# Nanobody mutations against Micromonas dynein light chain roadblock

The target was dynein light chain roadblock from Micromonas.

Target sequence: MASNEVEEAVKRINSHKGVMGVLVVNYDGVPIKTSMEAAETVQHAALITHFTQKAKGVIKQLDPDNEVTFLRVRSKKHEILIAPDENYILVVLQNPGSAFVNE

Starting nanobody, numbered sequentially: QVQLQESGGGLVQPGGSLRLSCAASGSIKRVILMGWYRQAPGKQREQVATITYVGDPDYADSVKGRFTISRDNAKNTVYLQMNSLKPEDTAVYYCNAVVRLRGGGLLDSWGQGTQVTVSS

The two are predicted to dock like this:
Amino acid sequence: MASNEVEEAVKRINSHKGVMGVLVVNYDGVPIKTSMEAAETVQHAALITHFTQKAKGVIKQLDPDNEVTFLRVRSKKHEILIAPDENYILVVLQNPGSAFVNE
Amino acid sequence: QVQLQESGGGLVQPGGSLRLSCAASGSIKRVILMGWYRQAPGKQREQVATITYVGDPDYADSVKGRFTISRDNAKNTVYLQMNSLKPEDTAVYYCNAVVRLRGGGLLDSWGQGTQVTVSS
Repeated sequence: MASNEVEEAVKRINSHKGVMGVLVVNYDGVPIKTSMEAAETVQHAALITHFTQKAKGVIKQLDPDNEVTFLRVRSKKHEILIAPDENYILVVLQNPGSAFVNE
Repeated sequence: QVQLQESGGGLVQPGGSLRLSCAASGSIKRVILMGWYRQAPGKQREQVATITYVGDPDYADSVKGRFTISRDNAKNTVYLQMNSLKPEDTAVYYCNAVVRLRGGGLLDSWGQGTQVTVSS
């Protein structure tokens, strides 16, 4: 039941225009659900889990009563949305939004 | 845990307009994606329009230029303005939301649907 609901949620997100990939990963870097190919999934799972834990550490060191709820990283070619939760991290790769028109 | 309430359906003449609303309530931490699907008798449910947390819309080709999706993040509500309605738009319209729950978890949730009938 929970696994099927997560699978449907991932498919829903991935079908939206501009979404290039969706990943649900645990804090050990193990992919739970993915819309990407295996090699891309493994690379993103490892790097993004590590990045997210570092970001969470930074916020806690700055204010122990605070926590990361959402990370948004825009690069030249992509935007990565990271929504950490207690047990897993939702990662969405997408085209950059037009709200921050650069160039 | 999450309830989606649709409203705004009804009977309308061809060329007319309707505005659908869907409000999400419950233990919601964040709405990731929200939108509208429809199902006509004897057909599969199809996407009509979806909109992301940041407001990026995606429309089915059959409704582009006629329908507009919008959202109010403060109310966790999505709207579908339907203009230039055609008989082939007749269907039950379902609200869908992909949400993060406050207690943890990712949920793909559906409303019960609202009937839209376009006939002369």

All structures and effects on binding described here were predicted by computation, and none was measured.

## D58E + L107Y

This candidate was expected to reduce affinity sharply relative to the starting design, the first reference. Binder Asp58 in CDR2 had rested against target His16 and Lys17 and hydrogen-bonded to the Lys17 backbone, while Leu107 in CDR3 had touched target Glu5. Both replacements were larger, but no reliable binding mode emerged to show whether either interfered.

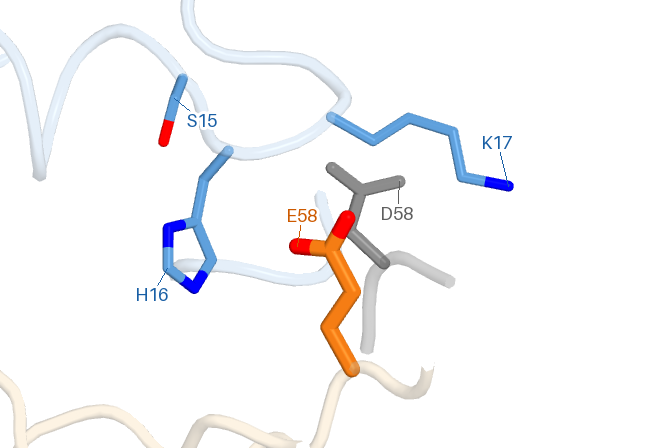
D58E near target Ser15, His16 and Lys17, with the old side chain gray, the new one orange and target residues blue, as in all close-ups. Dashes in these pictures mark polar contacts in a single prediction; the text counts only contacts that most of the models share.

## I51R + G103I + G105D

These mutations were expected to reduce affinity. Binder Ile51 and Gly103 had only grazed the target, whereas the Gly105 backbone had hydrogen-bonded to target Asp85. An aspartate there might repel Asp85, although the candidate's placement was too uncertain to tell.

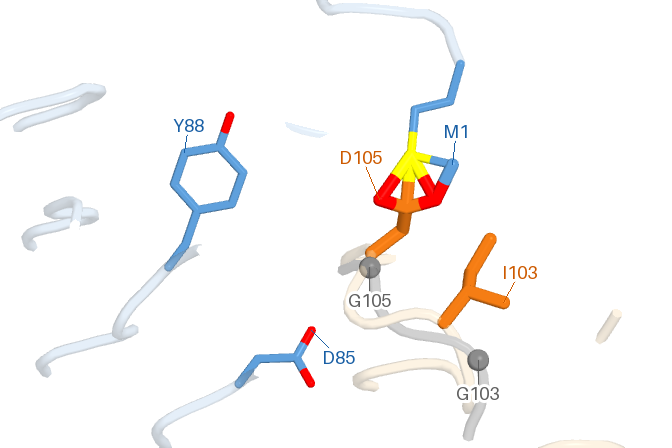
G103I and G105D with target Met1, Asp85 and Tyr88.

## L33Y + T50R

A large loss of affinity was expected from this pair. Binder Leu33 in CDR1 had lain against target Arg12 and His16, and Thr50 in CDR2 had hydrogen-bonded to His16. The new complex was poorly defined, but bulkier side chains could plausibly have crowded that histidine.

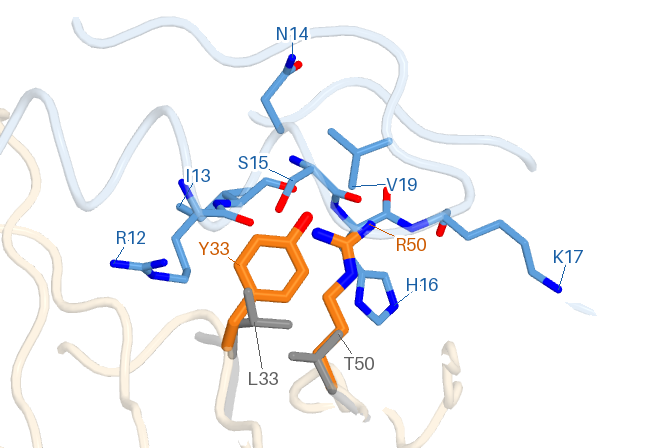
L33Y and T50R overlaid on the reference pose, near target Arg12, His16 and Lys17.

## D58Y + G105Y

The two tyrosines were expected to reduce affinity. They replaced the binder aspartate that bonded to the target Lys17 backbone and the glycine that bonded to target Asp85. Glycine permits backbone shapes that tyrosine disfavors, but without a dependable pose that explanation remained a guess.

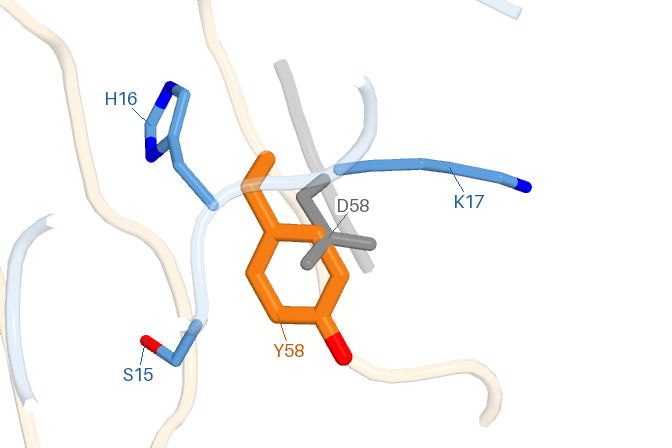
D58Y beside target Ser15, His16 and Lys17.

## T50E + D108E

Affinity was expected to fall steeply with these mutations. Binder Thr50 had bonded to target His16, and Asp108 in CDR3 had formed a salt bridge with target Arg12 while sitting near the like-charged Glu8. A longer acid might disturb that balance, though the candidate could not be placed reliably.

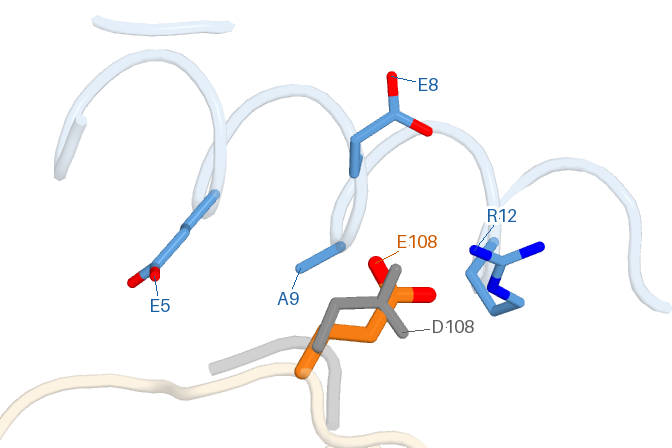
D108E overlaid on the reference pose, among target Glu5, Glu8, Ala9 and Arg12.

## P57Q + L106V

This pair was expected to reduce affinity greatly. Binder Pro57 had hardly reached target His16, while Leu106 in CDR3 had covered target Ala9 and Leu90. No trustworthy pose resulted. Valine may have been too short for that hydrophobic patch, or losing proline may have loosened CDR2.

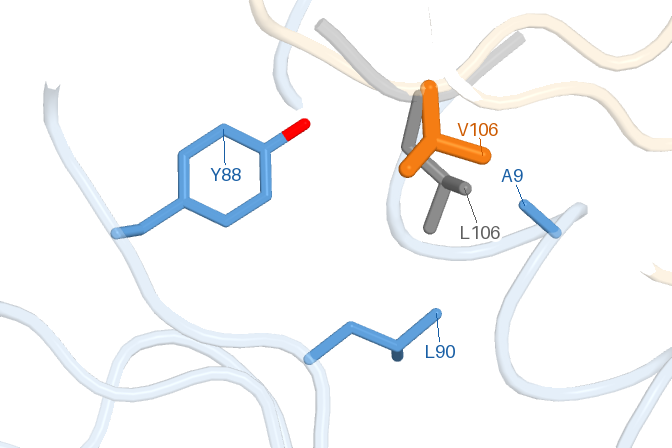
L106V overlaid on the reference pose, facing target Ala9, Tyr88 and Leu90.

## L33A + G105V + L106I

The expected result was a severe reduction in affinity, and the binding mode was unresolved. Alanine left less side chain to meet target Arg12 and His16. Valine and isoleucine, both branched next to the backbone, may have constrained the CDR3 stretch that had contacted target Asp85, Ala9 and Leu90.

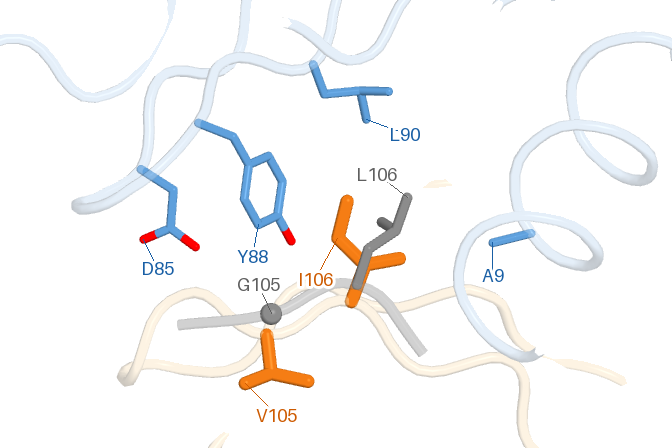
L106I and G105V overlaid on the reference pose, with target Ala9, Asp85, Tyr88 and Leu90.

## I32F + D58H + V98M

Together these were expected to reduce affinity substantially. Binder Ile32 had contacted target Ile13 and Leu90, Val98 had sat against the target helix at Ala9, Arg12 and Ile13, and Asp58 had bonded to target Lys17. Larger side chains may have overfilled these sites, but no credible pose was available to check.

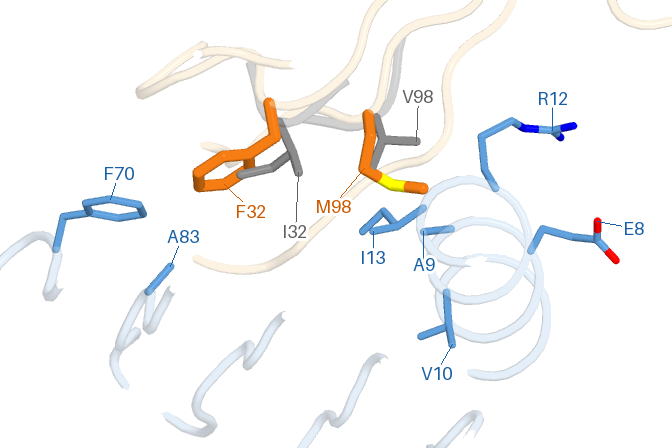
V98M and I32F overlaid on the reference pose, near target Ala9, Arg12, Ile13 and Phe70.

## R100K + L106F

This candidate was expected to enhance affinity greatly and became the reference. Binder Arg100 in CDR3 had formed a salt bridge with target Asp85 and a hydrogen bond to the Ala83 backbone. Lys100 bonded to the Pro84 backbone instead. Phe106 kept target Leu90 and exchanged Ala9 for Ala83 and Tyr88, a largely nonpolar surface suited to an aromatic ring.

Elsewhere, binder Lys29 reached target Thr69 and Asp56 gained a hydrogen bond to His16, while Ile32 lost Leu90. The salt bridge at position 100 appeared dispensable, but neither mutation could be credited alone.

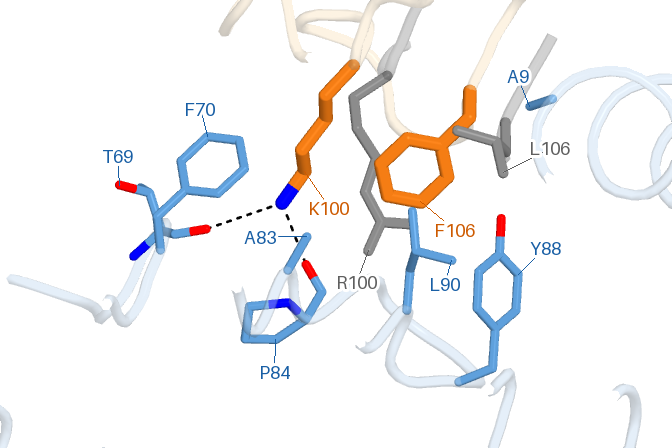
L106F and R100K with target Ala9, Ala83, Pro84, Tyr88 and Leu90.

## Y53R + V54A

A major reduction in affinity was expected for these CDR2 mutations. Binder Tyr53 had hydrogen-bonded to target Arg72 and leaned on Arg72 and Leu81, while Val54 had touched target Gly97. The new pose was uncertain, but an arginine facing Arg72 would probably be repelled, and alanine offered less packing surface.

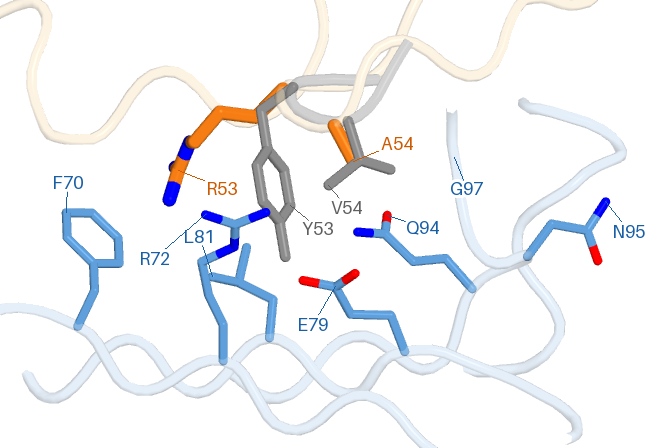
V54A and Y53R overlaid on the reference pose, near target Arg72, Leu81 and Gly97.

## T50Y + D58Q

These mutations were expected to reduce affinity drastically. Binder Thr50 and Asp58 had hydrogen-bonded to target His16 and the Lys17 backbone, respectively. A tyrosine ring may not have fitted in place of the small threonine, though the model found no convincing arrangement.

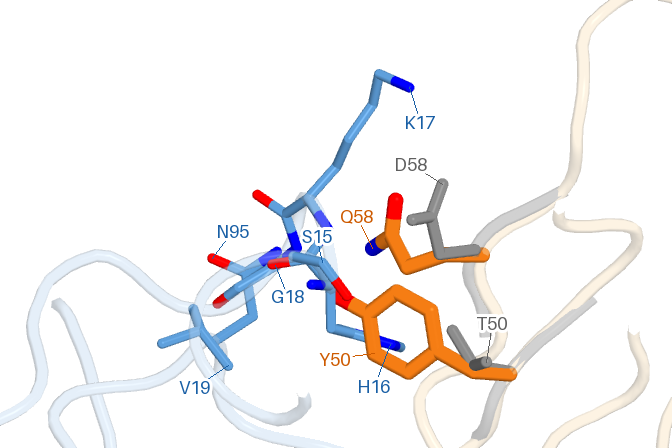
D58Q and T50Y overlaid on the reference pose, around target His16, Lys17 and Gly18.

## Y53G + D56N

Reduced affinity was expected here. Binder Gly53 made no lasting target contact, giving up the tyrosine's hold on Arg72 and Leu81. Asn56 kept its backbone hydrogen bond to target His16 but traded the side-chain bond for one to the Asn95 backbone. Losing the ring seemed the likelier cost, although it was not tested alone.

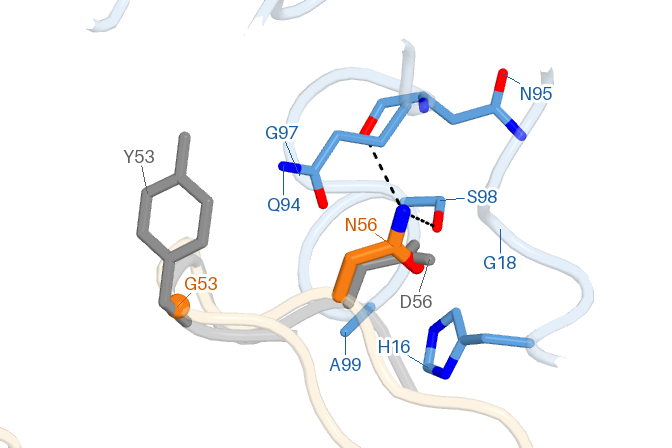
D56N and Y53G with target His16, Gln94, Asn95 and Gly97.

## V54I + V98I

Although conservative, this pair was expected to reduce affinity sharply. Binder Ile54 contacted target Glu79 and Gln94 instead of Gly97, and Ile98 kept the valine's partners. Binder Asn96 lost target Arg12 and Asp108 lost Glu8, perhaps because the extra bulk nudged CDR3 along the helix. These modest shifts did not fully explain so large an effect.

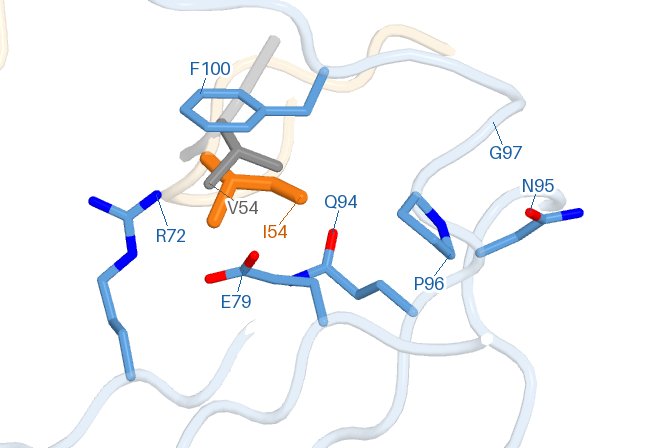
V54I near target Glu79, Gln94 and Gly97.

## K29E + D58Q

Affinity was expected to stay about the same, and the reference was retained. Binder Glu29 still touched target Thr69. Gln58 stayed against target His16 and Lys17 without the hydrogen bond. Binder Thr52 gained a bond to target Gln94 and Val54 reached Glu79, while Tyr37 lost Arg12. Since glutamine was tolerated here, T50Y became the likelier source of the loss in T50Y + D58Q.

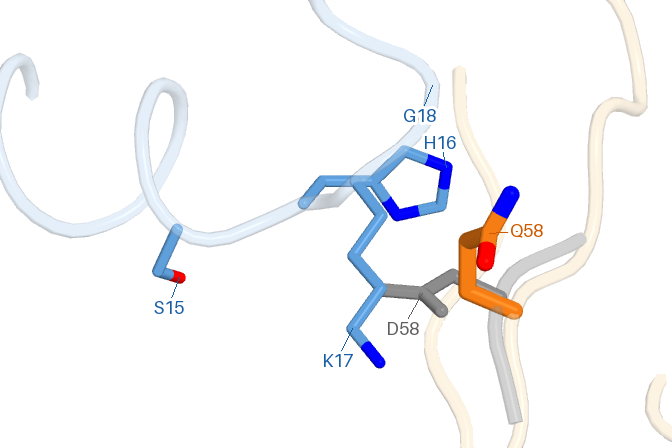
D58Q beside target Ser15, His16, Lys17 and Gly18.

## L33M + D58R + F106V

This combination was expected to reduce affinity heavily, and it yielded no reliable pose. Binder Arg58 would bring positive charge toward target Lys17, and valine could hardly cover Ala83, Tyr88 and Leu90 as Phe106 had. Methionine also replaced the leucine against target Arg12 and His16, so the causes could not be separated.

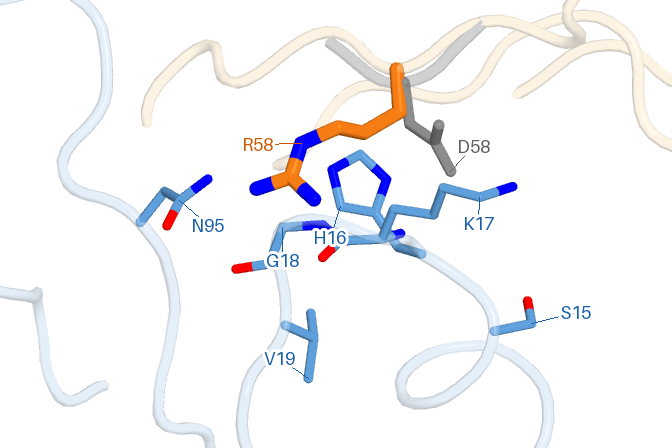
D58R overlaid on the reference pose, near target His16, Lys17 and Asn95.

## D56G + F106Y

A large drop in affinity was expected from these mutations. Binder Gly56 retained only the backbone hydrogen bond to target His16. Tyr106 kept Leu90 and bonded to the target Ala83 and Leu90 backbones, but no longer packed against Ala83 or Tyr88. Those bonds and a few gains elsewhere may not have repaid the cost of burying a hydroxyl and removing the aspartate.

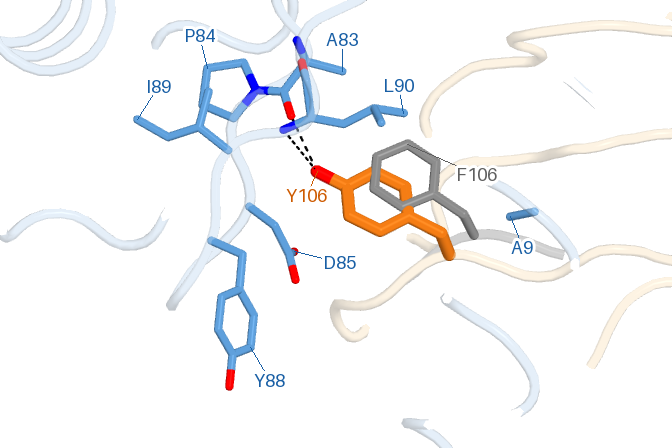
F106Y among target Ala83, Tyr88 and Leu90.

## R30I + K100M

This pair was expected to enhance affinity, and it was carried forward as the reference. Binder Ile30 in CDR1 kept the arginine's contact with target Phe70 and added Leu81. Met100 gave up the bond to target Pro84 and settled against Ala83, Asp85 and Leu90. Nonpolar side chains probably suited this mostly hydrophobic face better than charged ones.

Binder Lys29 took over the Pro84 backbone bond and Ile32 regained target Leu90. Gly105 lost its bond to Asp85, and Phe106 shifted from Ala83 toward the target helix.

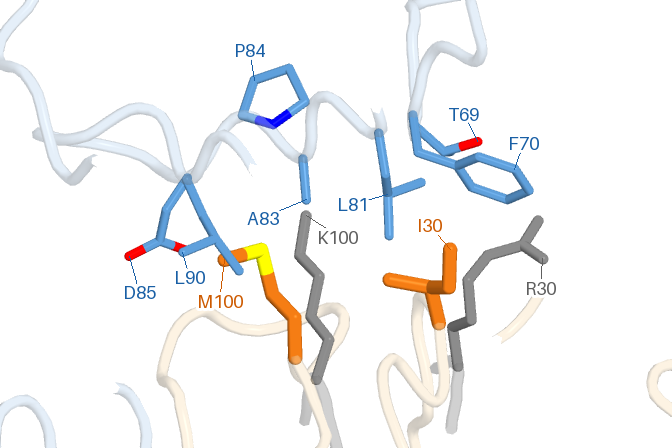
K100M and R30I with target Phe70, Leu81, Ala83, Asp85 and Leu90.

## M100L + G104R + F106L

These mutations were expected to enhance affinity, making this candidate the new reference. Binder Leu100 kept target Ala83 and Asp85 but lost Leu90. Where Gly104 had only skimmed target Asp85, Arg104 formed a salt bridge with Glu5, which binder Leu107 now also touched.

Phe106 had contacted target Val6, Ala9, Ile13 and Leu90. The restored leucine kept Ala9 and Leu90, and added packing and a backbone hydrogen bond with Tyr88. The new charge pair was a plausible contributor, but its effect was not isolated.

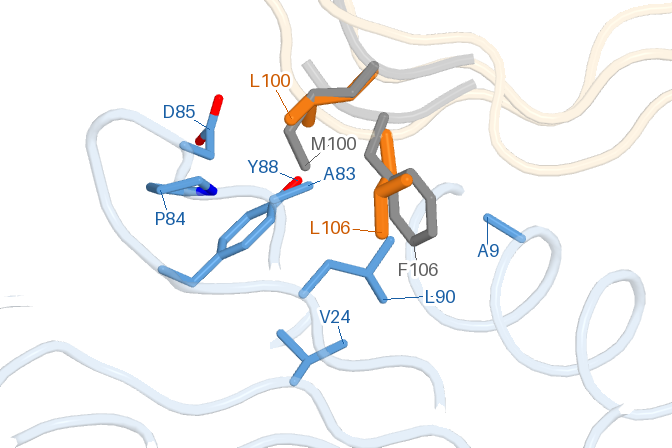
F106L and M100L with target Ala9, Ala83, Asp85, Tyr88 and Leu90.

## The resulting design and the target's preferences

The best design carried R30I + R100L + G104R relative to the start. It had a confidently modelled interface and was expected to enhance affinity greatly.

Final sequence: QVQLQESGGGLVQPGGSLRLSCAASGSIKIVILMGWYRQAPGKQREQVATITYVGDPDYADSVKGRFTISRDNAKNTVYLQMNSLKPEDTAVYYCNAVVLLRGRGLLDSWGQGTQVTVSS

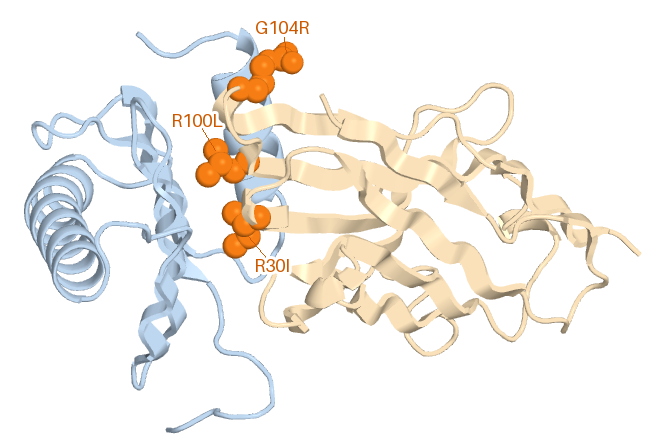
The final complex, with the target pale blue, the binder pale orange and side chains that differ from the start as orange spheres.

The predictions favored nonpolar coverage of target Phe70, Leu81, Ala83 and Leu90, supplied by binder Ile30, Ile32, leucine or methionine at 100, and leucine or phenylalanine at 106. Against the target helix, they favored keeping the compact Val98 and Leu33, with Asp108 paired to target Arg12 and Arg104 to Glu5. Around target His16, they favored small hydrogen-bonding side chains, namely binder Thr50 and Asp56, with aspartate or glutamine at 58. Binder Tyr53 suited target Arg72.

Candidates were predicted to fare worse when they enlarged binder positions 50 or 98, replaced Leu33, Tyr53, Val54 or Gly105, or put valine, isoleucine or tyrosine at 106. Because mutations always came in groups, these preferences were inferences from combinations rather than established effects of single residues.